Variants of a minibinder against ribosomal protein uL23

The target was large ribosomal subunit protein uL23.

Target sequence: MAHITDVLKKPVFTEKSMTLQAEENKYTFDVDVNANKIEIKQAVEAMFDVKVESVNVMNIKPKTKRVGRYEGKTNRRRKAIVKLAEGSTINYFGEE

Starting binder sequence: PLSLEEKLEILTQEVGILLGLSEREKEEVRRSVREGDPKMFMYLFERAERMGMSDPNTFLVWIILITLIQVMVAMAKEREANQ

Modelled complex:
């Protein structure tokens, strides 16, 4: 069985993602490149014990990278923006 | 129920233990949260990544930092409401 950490890789914390959290109850994660919306929703709900309202996913295009005289591409990356249902939050102290 | 200051202190102590923060760094966390300065949060996430927090505690660090953002926003809203 795939572990939750196989789907969710890490949170993304930038000024933009912090604003989304503060204003829209949206959380941004780097996710497995093969993860679909259903898997991401289930992983977030299980990991944080919350309800997910919606998931938006974005594929990050590989960039050309040179290593010595060889040319290759960076690994594909996938990000998800997850909106939690009203009344659900990710919180160390639990939901109110 | 815990006050925002009590929450800040608990969260700061917990993340300080998990990331090995100095007393000066913990004071910077408190200041950043109270003043609404996002730069310390970006530093903490960068530090967590560099310290290799891939073990079971990484999840806890994520929750703590997410919660600190919530405390920062709540403190900012209290300041606005009291003006």
């Amino acid at each position: 069985m795939a572990h939750i950490t196989d789907v969710l890789k890490k949170p993304v914390f930038t000024e933009k993602s912090m604003t989304l959290q503060a204003e829209e109850n949206k959380y941004t994660f780097d996710v497995d490149v093969n993860a679909n919306k259903i898997e991401i929703k289930q992983a977030v709900e299980a990991m944080f014990d919350v309800k997910v309202e919606s998931v938006n996913v974005m594929n990050i295009k590989p960039k050309t990278k040179r290593v010595g005289r060889y040319e290759g591409k960076t690994n594909r990356r996938r990000k998800a923006i997850v909106k939690l249902a009203e009344g659900s939050t990710i919180n160390y102290f639990g939901e109110e | 129920p815990l006050s925002l200051e009590e929450k800040l202190e608990i969260l700061t102590q917990e993340v300080g233990i998990l990331l090995g923060l100095s007393e000066r760094e913990k004071e910077e966390v408190r200041r950043s949260v109270r003043e609404g300065d996002p730069k310390m949060f970006m530093y903490l996430f960068e530090r967590a990544e560099r310290m290799g927090m891939s073990d079971p505690n990484t999840f806890l660090v994520w929750i703590i930092l997410i919660t600190l953002i919530q405390v920062m926003v709540a403190m900012a809203k209290e300041r606005e409401a009291n003006q």

None of these binders was made or assayed; all structures and outcomes are computed predictions.

The first variant combined L11Y in helix 1 with L60K in helix 4, and predicted affinity fell. Both new side chains still touched the target's Y92, but binder positions 7, 11 and 67 lost contact with the neighbouring F93. Poorer packing around that ring may explain the drop, though either mutation could have caused it.

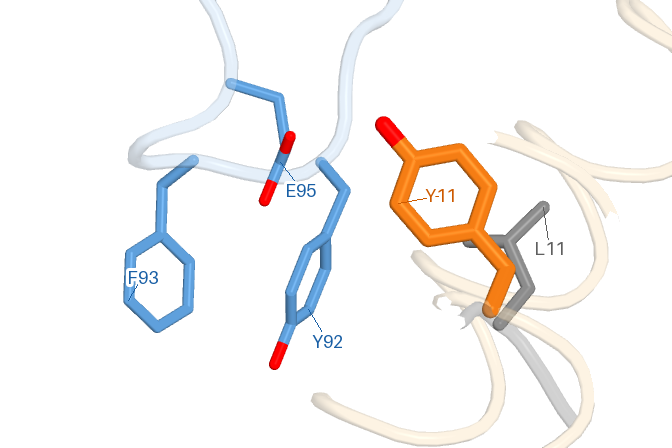
L11Y beside target Y92, F93 and E95, with the old side chain gray, the new one orange and target residues blue. In every panel, a dashed line is a polar contact in that particular model; some don't hold up in repeat predictions, and the text doesn't count them.

With E14D in helix 1, computed binding stayed level. The glutamate had only grazed the target's Y92, whereas the shorter aspartate packed against it and made a hydrogen bond. This brought no evident benefit, and the starting design remained the current lead.

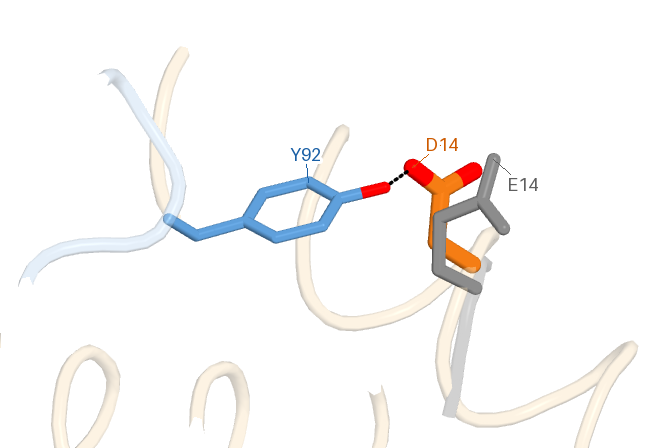
E14D beside target Y92.

Pairing F59Y with T67F in helix 4 weakened the modelled interaction. Residue 59 left the target's hydrophobic M47 and F48 for T5. Phenylalanine at 67, lacking threonine's hydroxyl, gave up the hydrogen bond to the target's Y92 backbone and also lost F93. Either change could have been costly.

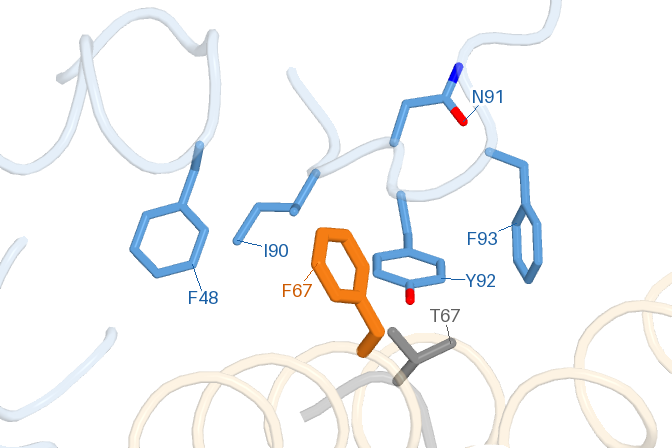
T67F among target F48, I90, N91, Y92 and F93.

I69V, further along helix 4, made little difference to predicted affinity. The smaller valine kept the target's M18 and Q21 but no longer reached F13, suggesting that isoleucine's contact with that ring was worth little.

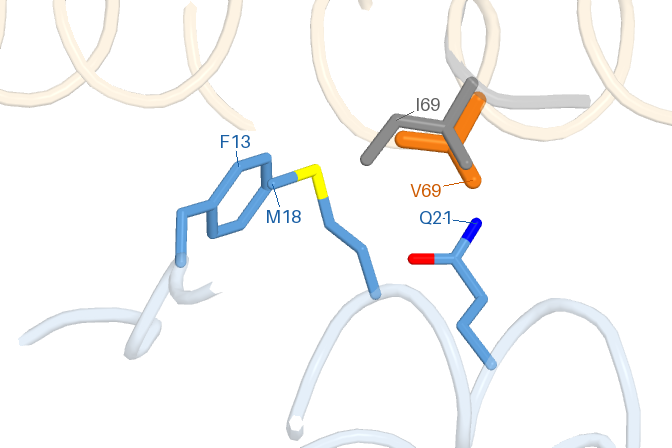
I69V with target F13, M18 and Q21.

The same trim elsewhere in the helix, I64V, left computed binding essentially unchanged. Both side chains rested against the target's Y92, so the extra carbon appeared dispensable.

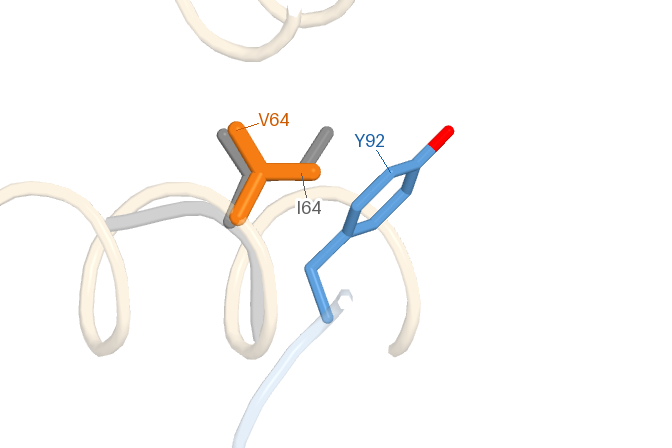
I64V next to target Y92.

Next came I69N, and predicted affinity rose sharply. Isoleucine had simply packed against the target's F13, M18 and Q21. Asparagine let go of F13, stayed against M18, and hydrogen-bonded to both the M18 backbone and Q21. Its short amide probably satisfied polar groups that neither isoleucine nor valine could. This variant became the current lead.

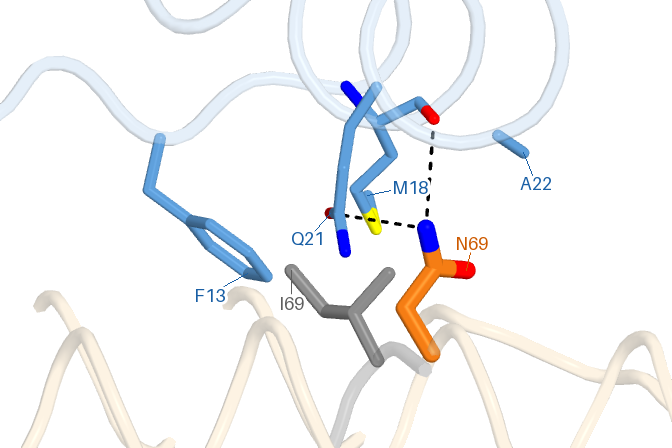
I69N with target F13, M18, Q21 and A22.

N69E at the same position made the modelled interaction much weaker. Glutamate still touched the target's M18 and bonded to Q21, but the bond to the M18 backbone disappeared. A carboxylate cannot donate a hydrogen bond as an amide can, which, along with the added charge and length, plausibly explained the loss.

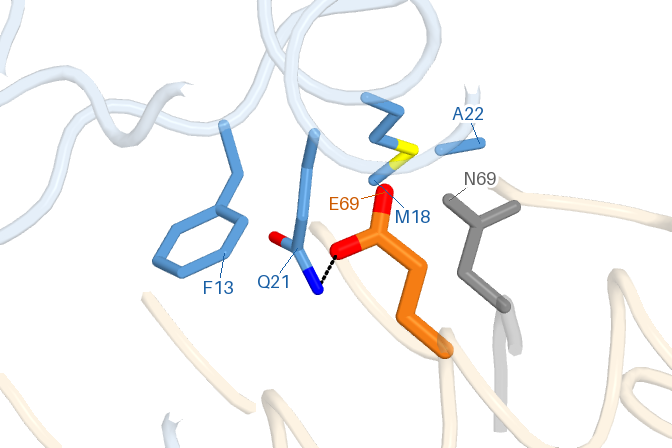
N69E with target F13, M18, Q21 and A22.

When I66D was placed in helix 4, computed binding went down steeply. Isoleucine had lain against the target's F13, Q21, Y27 and I90, with its backbone bonded to Q21. Aspartate lost that bond and the contacts with F13 and I90. Putting a charge in such hydrophobic surroundings was probably expensive.

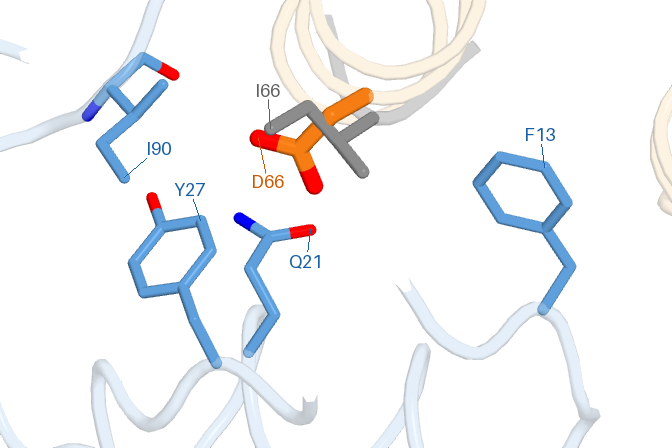
I66D among target F13, Q21, Y27 and I90.

L11K in helix 1 together with L65R in helix 4 caused a large fall in predicted affinity. The binder's L11 had covered target Y92 and F93, and its L65 had met target F13. Charged side chains would seem poor substitutes there, but the complex could not be modelled reliably, so the new contacts were unknown.

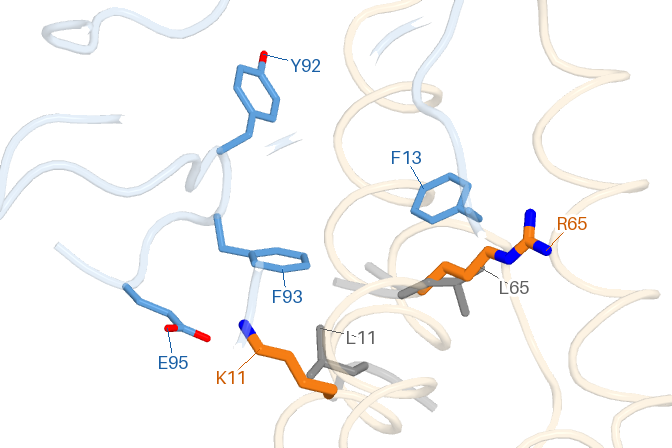
L11K and L65R with target F13, Y92, F93 and E95.

Combining F41L in helix 3 with I66T strengthened the modelled interaction. Leucine preserved the contacts with the target's F13 and M18. Threonine lost target F13 and I90, as aspartate had, but was uncharged and kept the backbone bond to Q21 along with packing against Q21 and Y27. The binder's N69 also settled against target Q21. Neither mutation was tried alone, so the gain belonged to the pair, and both passed into the current lead.

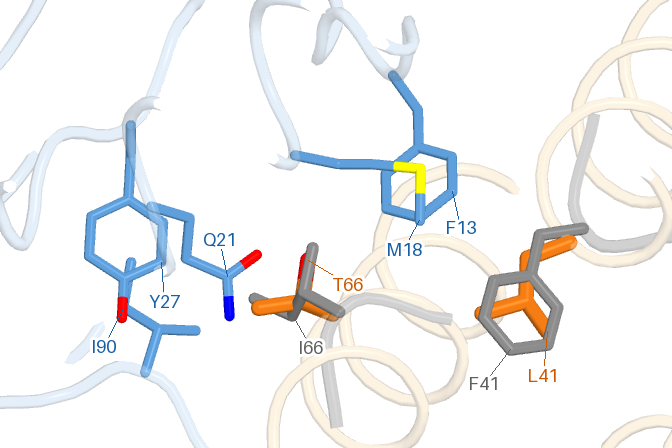
I66T and F41L with target F13, M18, Q21, Y27 and I90.

After I63L in helix 4, predicted affinity hardly moved. The side chain stayed on the target's Y92 and exchanged F48 for I90 and N91, apparently an even trade. The current lead kept isoleucine.

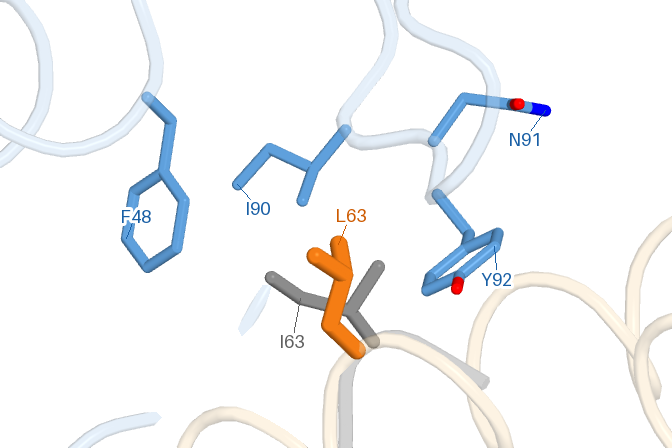
I63L among target F48, I90, N91 and Y92.

A variant carrying F45M in helix 3 and F59L in helix 4 sent computed binding far down. Methionine at 45 held the target's F13 but lost P11. The binder's F59 had spanned target K10, P11, F29, M47 and F48, whereas leucine reached only M47 and F48. One or both aromatic rings seemed necessary to cover this broad surface.

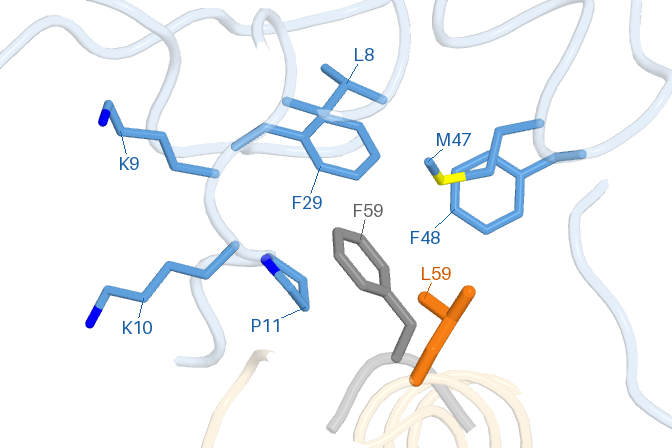
F59L with target L8, K9, K10, P11, F29, M47 and F48.

With I17K in helix 1 and T66M, predicted affinity fell a long way. Position 17 had no persistent target contact before or after. Methionine at 66 spread over the target's P11, F13, Y27, F29 and I90, while the binder's L41, T58 and F59 lost contact with target F13, P11 and K10, respectively. The longer side chain may have displaced its neighbours, although the lysine could also have disturbed the binder's fold.

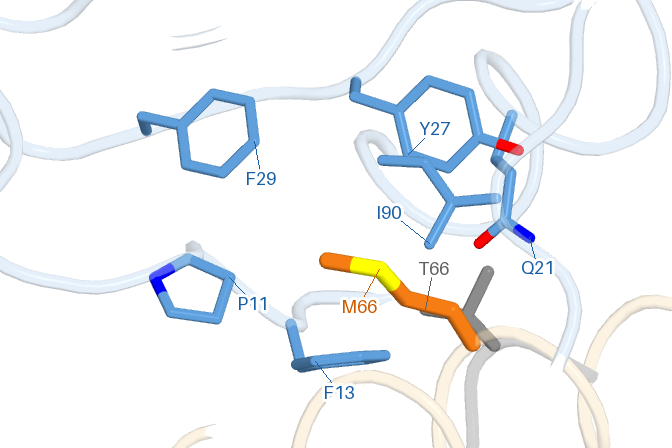
T66M among target P11, F13, Q21, Y27, F29 and I90.

L60F and T67Y, both in helix 4, greatly weakened the modelled interaction. Each ring touched the target's Y92, but position 67 no longer bonded to its backbone, and the binder's Q70 lost its hydrogen bonds to the target's I90 backbone and N91. Added bulk probably disrupted the polar contacts along this target loop.

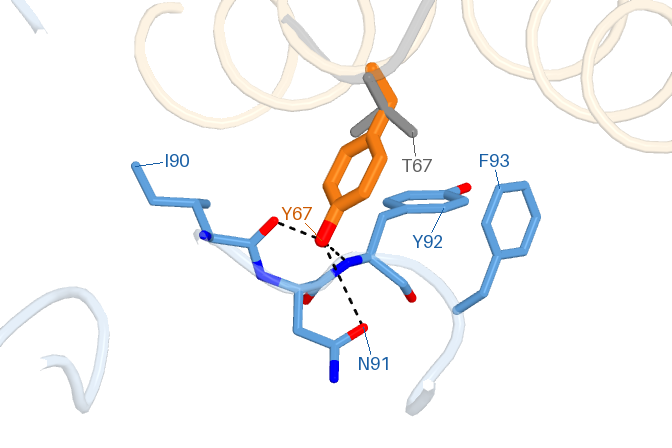
T67Y beside target I90, N91, Y92 and F93.

T66L on its own lowered computed binding sharply. Leucine retained the backbone bond to the target's Q21 and added F13 and I90, but the binder's L41 came off target F13, and its M42 came off T14 and E15. Isoleucine had touched the same residues in an earlier lead, so the trouble was more likely shape than hydrophobicity. Threonine and isoleucine both branch at the beta carbon, while leucine carries its bulk further out.

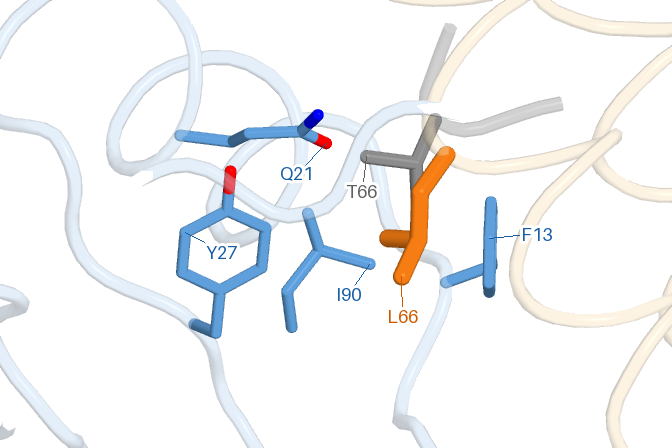
T66L among target F13, Q21, Y27 and I90.

Under T67Q, predicted affinity fell. Glutamine still bonded to the target's Y92 backbone and touched F93, but stopped packing against Y92. The hydrogen bonds from binder T66 to target Q21 and from binder Q70 to target I90 also vanished. Making the same bond with a longer side chain perhaps shifted helix 4.

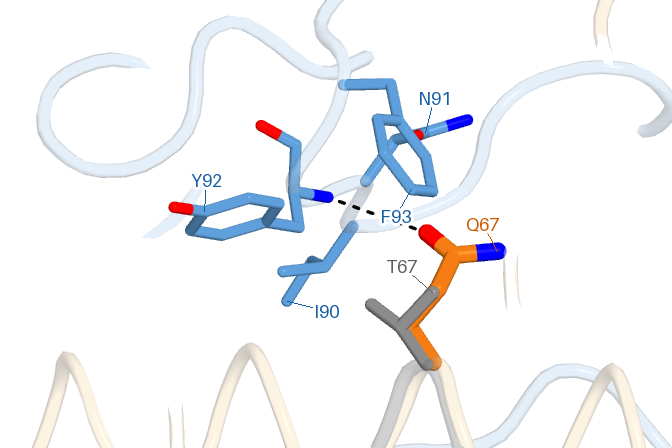
T67Q beside target I90, N91, Y92 and F93.

E49Y in helix 3, paired with L60V, left the modelled interaction about as strong as before. Tyrosine lay against the target's K10, which glutamate had only brushed, while valine lost regular contact with target Y92. The effects may have cancelled or both been small, and neither mutation was kept.

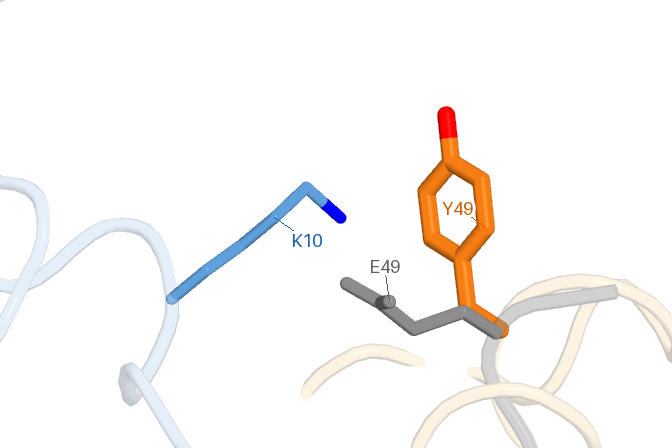
E49Y next to target K10.

With L41H in helix 3 and L65P in helix 4, computed binding went down heavily. Both leucines had packed against the target's F13, and L41 against M18 too. No dependable model of the complex emerged to explain the result, but proline may have broken helix 4, and histidine brought polarity to a hydrophobic patch.

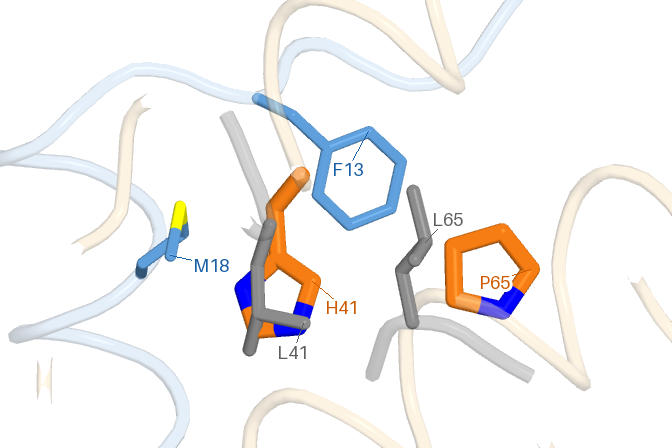
L41H and L65P with target F13 and M18.

The best design overall carried F41L, I66T and I69N. Its interface was modelled with confidence, and its predicted affinity was far above that of the start.

Final binder sequence: PLSLEEKLEILTQEVGILLGLSEREKEEVRRSVREGDPKMLMYLFERAERMGMSDPNTFLVWIILTTLNQVMVAMAKEREANQ

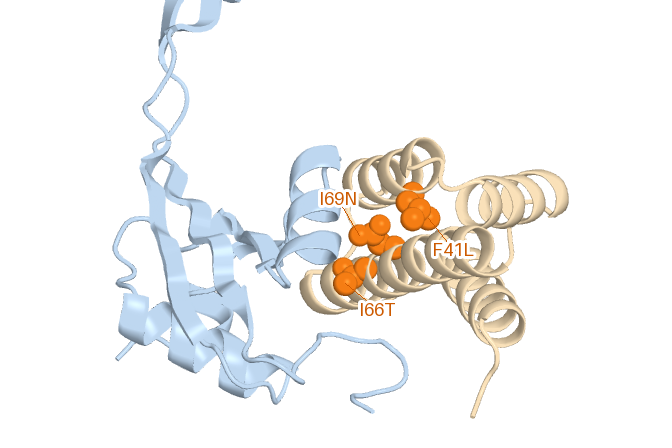
The final complex, with the target pale blue, the binder pale orange and the side chains that differ from the start as orange spheres.

For uL23, the predictions favored broad hydrophobic coverage combined with short polar side chains, mostly along binder helix 4. The binder's aromatic F45, F59 and W62 together covered target P11, F13, Y27, F29, M47 and F48, although W62 was never varied. Binder leucines suited the other hydrophobic sites, with L11 against target Y92 and F93, and L41 and L65 against target F13.

The clearest predicted preference was for asparagine at binder position 69, bonding to the target's M18 backbone and Q21. Position 66 did best with an uncharged, beta-branched residue, and threonine at 67, together with Q70, held the target's loop from I90 to F93. Conservative hydrophobic swaps at 63 and 64 were tolerated. The predictions disfavored acidic residues at 66 and 69, leucine at 66 and longer side chains at 67. Paired mutations also argued against methionine at 66, removing the rings at 45 and 59, and putting charge or proline in place of the interface leucines. Extra contacts at one position were a poor bargain when neighbouring residues lost theirs.